# A minibinder against L-2-amino-thiazoline-4-carboxylic acid hydrolase

Our target was this hydrolase from a Gammaproteobacteria bacterium, possibly just one domain of it: MEPIAYLDRVKIQIEILLPLYRRLRQEIGATRAAELLREAVDEYARGVGAAAAAAPGSSLDRLRSLMPMFVAGAALEVEPLADDARNLAMNVRRCKYAEFFQSIGEPEFGAMITCDMDPPMTAGIGDDLELERSQTILKGGSHCDFRWRAKD

We started from an 82-residue minibinder: GRRRRSAREVVEELERQFDAFAAEVRAAGDEEALYDVRFLQYFARKIARSLRERGDEEAMRRFAEVALEELRRRARAWRRRR

The site was a mostly helical face of the target. Ile16, Leu17, Leu20, Leu24, Leu36 and Leu37 formed a nonpolar patch, bordered by charged residues such as Arg9, Arg23, Glu27 and Glu43. The binder lay across it with its second and third helices. Every structure and binding effect here came from computer modelling, and none was measured.

## Helix 3 and the rim

The first design carried Ala67Val in helix 3, where the binder's alanine rested against target Leu20. Predicted binding was reduced. The model could not place the variant reliably, so we can only guess that branched valine fitted poorly in these surroundings.

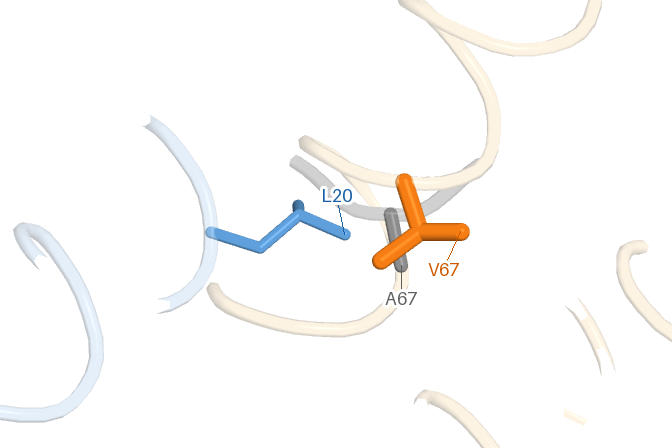
Ala67Val beside target Leu20, with the old side chain in gray, the new one in orange and target residues in blue. The close-ups each come from a single predicted structure, whose polar contacts are dashed; the discussion ignores those that don't recur across predictions.

Next came Ala59Ser, at a binder position that just grazed target Glu27. This left predicted binding unchanged. Serine lay against the glutamate and hydrogen-bonded to it, but such a bond may gain little over those both groups can make with water.

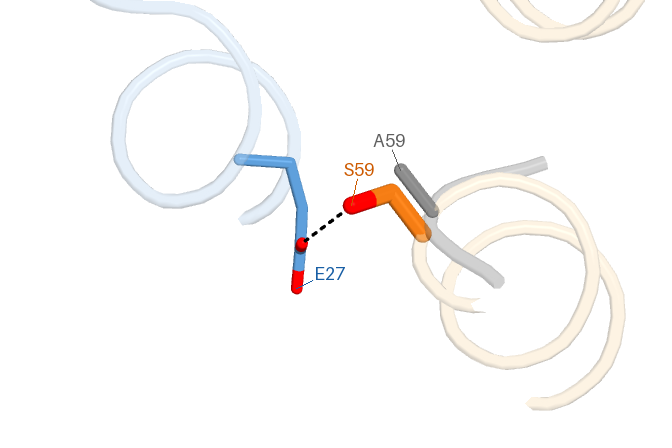
Ala59Ser next to target Glu27.

In helix 2, Glu32Asp shortened a side chain that lay against target Arg9 and formed a salt bridge with it. The design scored level with the running best, still the starting sequence. Aspartate kept both interactions and added target Pro3, while binder Arg74 lost its bridge to target Glu15. Either acid length seemed acceptable.

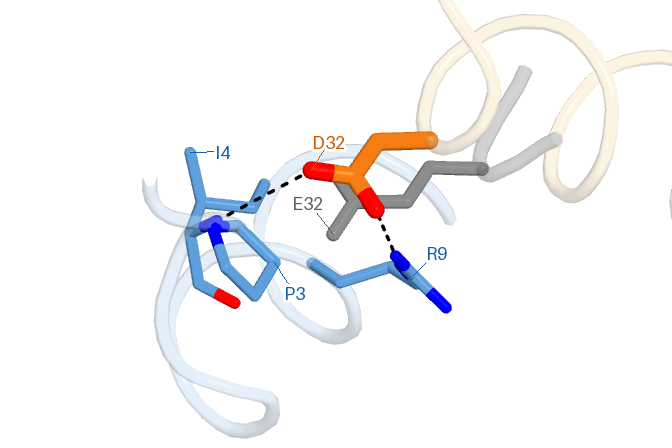
Glu32Asp with target Pro3, Ile4 and Arg9.

## The nonpolar side of helix 2

Binder Leu51 nestled against target Leu24 and Ile28, and Leu51Arg put a charge there. Predicted binding was greatly reduced. No dependable binding arrangement emerged, probably because those hydrocarbon neighbours could not compensate arginine for losing its water.

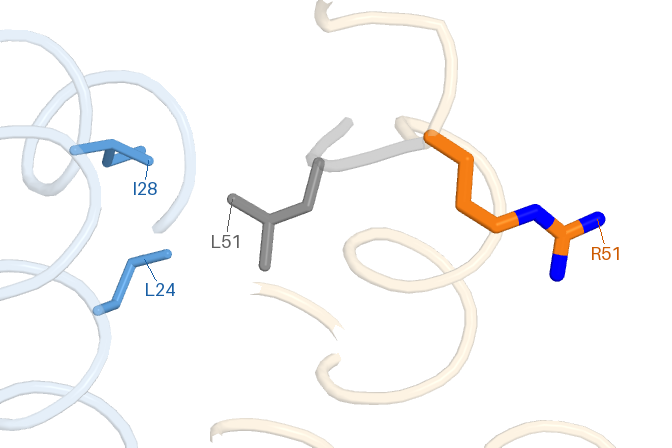
Leu51Arg laid onto the earlier design's pose, with target Leu24 and Ile28.

Phe43Ser replaced a binder ring that sat among target Leu17, Leu37 and Ala40. This design scored far below the running best. Its position on the target was uncertain, but a small polar serine would be expected to leave that nonpolar space unfilled.

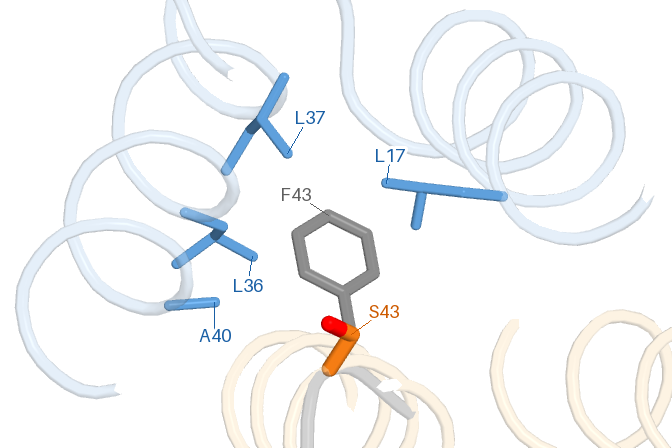
Phe43Ser laid onto the earlier design's pose, with target Leu17, Leu36, Leu37 and Ala40.

## Around target Arg9, Ile16 and Glu27

Back at binder position 32, Glu32Gln removed the charge that paired with target Arg9. Predicted binding held steady. Glutamine still leaned on the arginine without a salt bridge, and binder Phe43 picked up target Tyr21. The bridge was apparently dispensable.

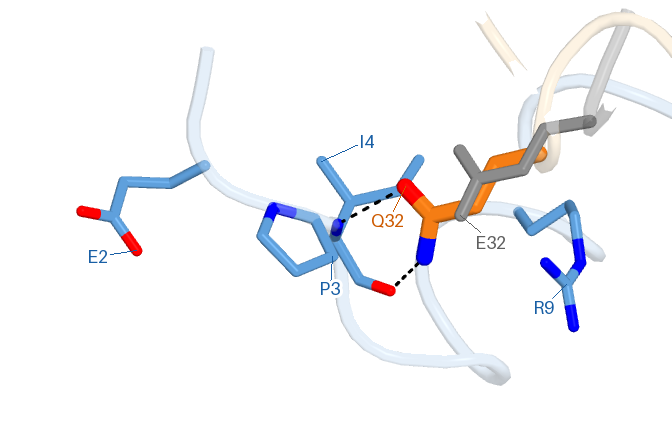
Glu32Gln among target Glu2, Pro3, Ile4 and Arg9.

Glu32Lys reversed the charge of that same Arg9 partner. Again, predicted binding was unchanged. Lysine touched target Ile4 and made a backbone hydrogen bond with Arg9, while binder Asp36 stopped packing against the arginine. With acidic, neutral and basic residues all tolerated, this position probably had room to adjust.

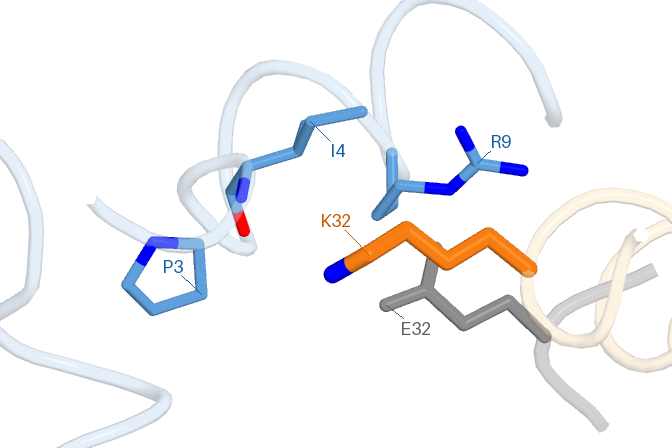
Glu32Lys with target Pro3, Ile4 and Arg9.

Then came Leu40Arg, where the binder's leucine pressed on target Ile16. The result was a steep reduction in predicted binding. The model found no trustworthy placement, and the likely cause was again a charge driven into the nonpolar patch.

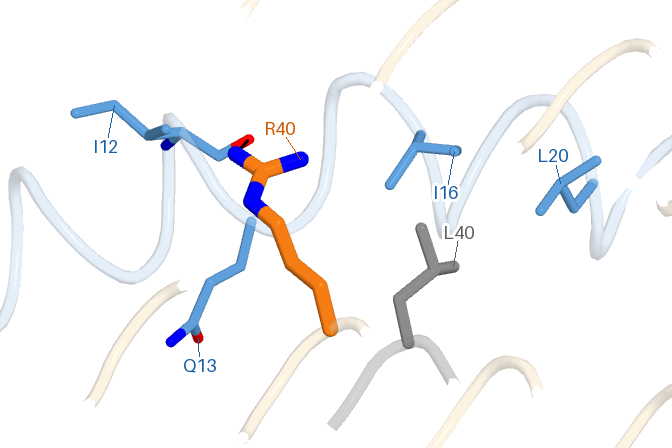
Leu40Arg with target Ile12, Gln13, Ile16 and Leu20.

Arg62Tyr changed a helix 3 arginine that lay along target Glu27 and formed a salt bridge with it, though close to the like charge of target Arg23. It scored below the running best. Without a reliable complex we cannot read the new contacts, but losing the bridge may have cost more than relieving the repulsion gained.

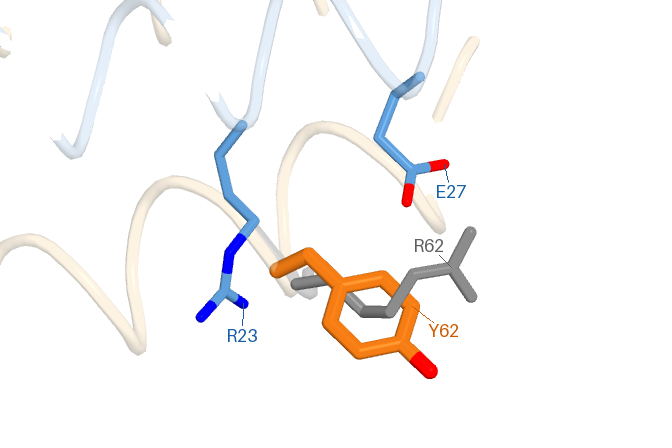
Arg62Tyr near target Arg23 and Glu27.

## Beside target Glu43 and Tyr44

Binder Tyr42 rested on target Glu43 and hydrogen-bonded to it, and Tyr42Phe took away its hydroxyl. Predicted binding was greatly improved, making this the new running best. Phenylalanine lay against both Glu43 and Tyr44 of the target. Binder Tyr35 also gained packing against target Arg9, while binder Asp36 lost it. Perhaps the ring, freed from its hydrogen bond, settled into a better fit.

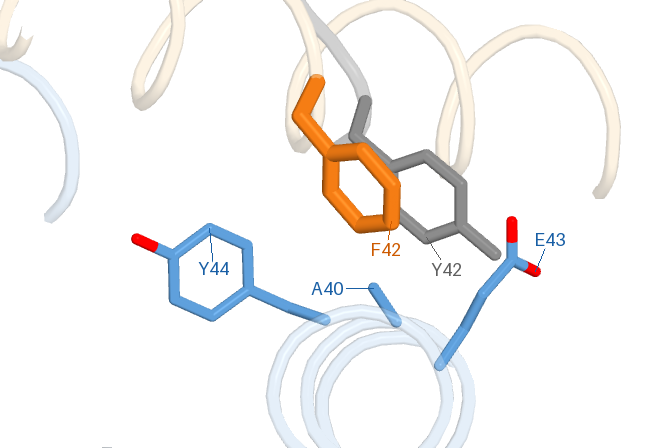
Tyr42Phe with target Ala40, Glu43 and Tyr44.

From that design, Phe42Ala removed the ring that now touched target Glu43 and Tyr44. The variant scored far below the running best. Alanine made no lasting contact with the target. Binder Glu32 reached target Ile4 and binder Arg49 bridged to target Glu43, but these evidently could not substitute for the ring's packing. We kept Phe42.

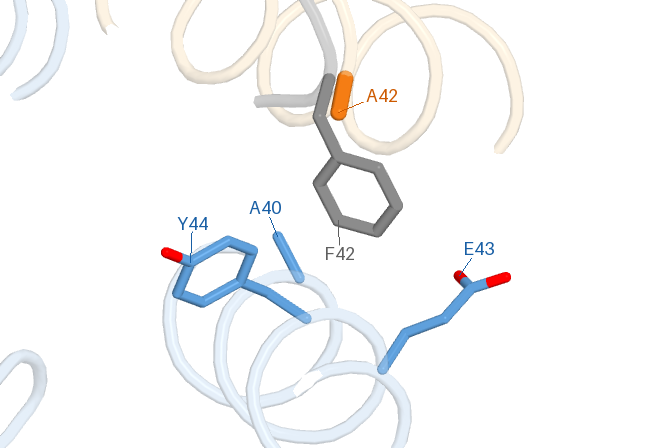
Phe42Ala with target Ala40, Glu43 and Tyr44.

## Across target Leu20, Arg23 and Leu36

Val66Phe enlarged a helix 3 residue that touched target Leu20 and Arg23. Predicted binding improved, and the replacement joined Phe42 in the running best. The ring kept both neighbours and extended to target Pro19, probably covering nonpolar surface beyond valine's reach.

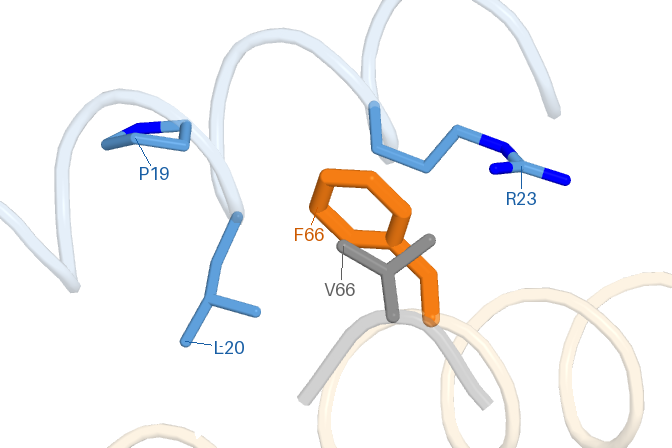
Val66Phe with target Pro19, Leu20 and Arg23.

Ser50Gly stripped the side chain from a binder residue lying against target Leu36. It made no appreciable difference to predicted binding. Glycine only brushed the leucine, suggesting that serine's contact had contributed little, and Ser50 stayed.

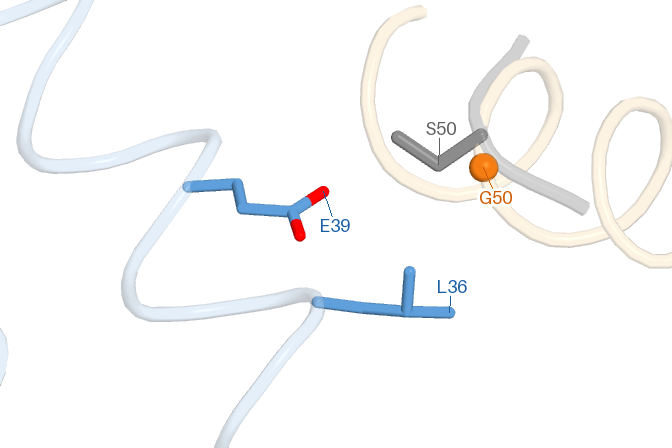
Ser50Gly near target Leu36 and Glu39.

With Leu40Met we returned to the binder leucine on target Ile16. This design scored above the running best and took its place. Methionine touched Leu20 as well as Ile16. Like arginine it is long and flexible, but it is uncharged, which probably let it reach across the patch at little cost.

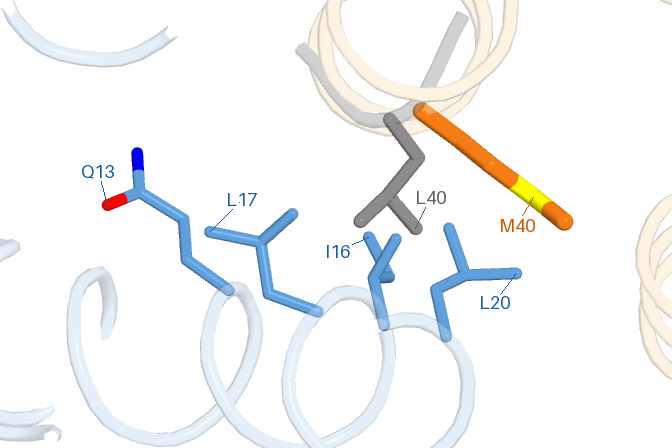
Leu40Met with target Gln13, Ile16, Leu17 and Leu20.

Ile47Leu reshaped the binder side chain resting on target Leu24. Predicted binding stayed where it was. Leucine kept that contact and added target Leu36, yet these two similar hydrocarbons seemed to serve equally well, so Ile47 remained.

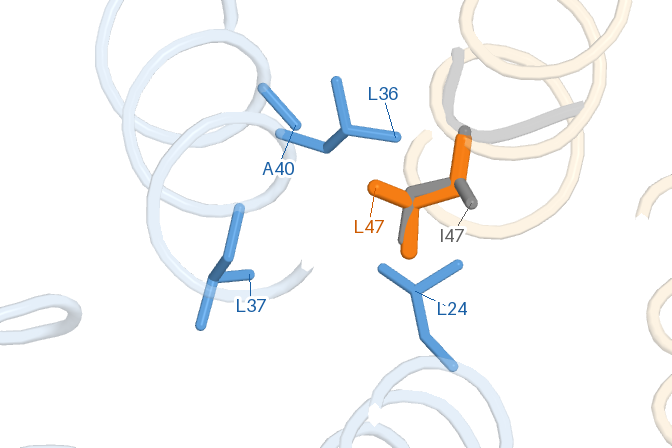
Ile47Leu with target Leu24, Leu36, Leu37 and Ala40.

Glu69Arg reversed a charge on helix 3, at a residue with no persistent target contact. The design scored about even with the running best and was not kept. Arginine came near the like charge of target Arg23, but solvent may have screened the repulsion.

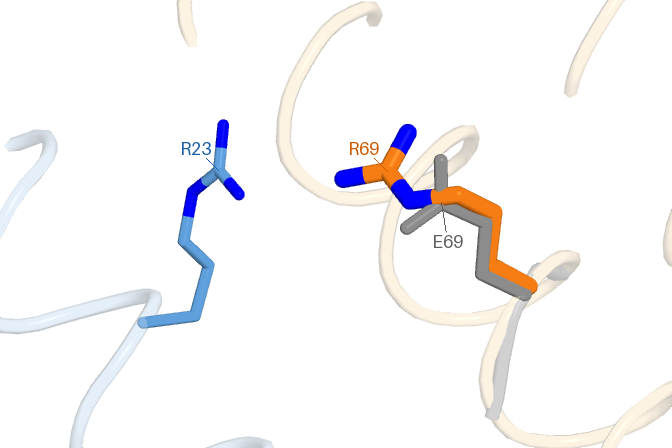
Glu69Arg near target Arg23.

Ala67Val was then tried on the running best, in which the alanine only skimmed target Leu20. This time predicted binding was unchanged, and Ala67 stayed. Valine made fuller contact with Leu20. The intervening replacements may have made it easier to accommodate, although the contacts do not show how.

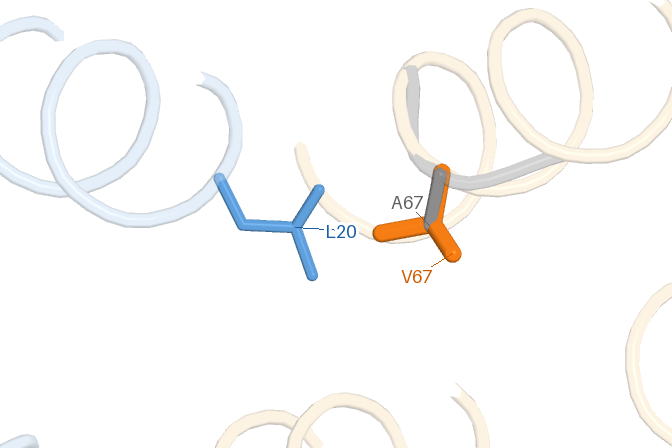
Ala67Val beside target Leu20.

## The whole interface

The best design carried Leu40Met/Tyr42Phe/Val66Phe. It scored far above the start, and its interface was modelled with confidence.

Its sequence was: GRRRRSAREVVEELERQFDAFAAEVRAAGDEEALYDVRFMQFFARKIARSLRERGDEEAMRRFAEFALEELRRRARAWRRRR

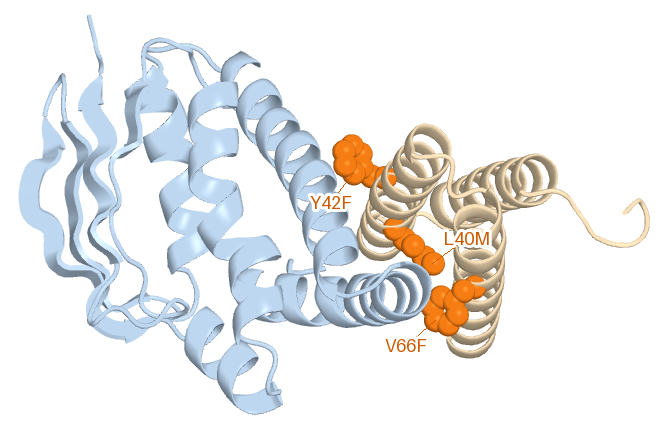
The final complex, with the target in pale blue, the binder in pale orange and side chains that differ from the start as orange spheres.

So what did this target want? The predictions favored broad nonpolar coverage. On binder helix 2, that meant Met40 over target Ile16 and Leu20, Phe42 against Glu43 and Tyr44, Phe43 among Leu17, Leu37 and Ala40, and Leu51 on Leu24 and Ile28. Position 47 accepted isoleucine or leucine. Binder Phe39 and Phe63 also lay on the patch, but were never varied.

On helix 3, the predictions favored Phe66 across target Pro19, Leu20 and Arg23, and arginine over tyrosine at position 62, opposite Glu27. Binder positions 32, 50, 59 and 69 were indifferent to the replacements tried, and valine at 67 was at best neutral.

The changes to avoid, by these predictions, were arginine at binder positions 40 or 51, a small side chain at 42 or 43, and a hydroxyl on the ring at 42. Each modelled gain came from a nonpolar side chain that kept its target neighbours and reached another.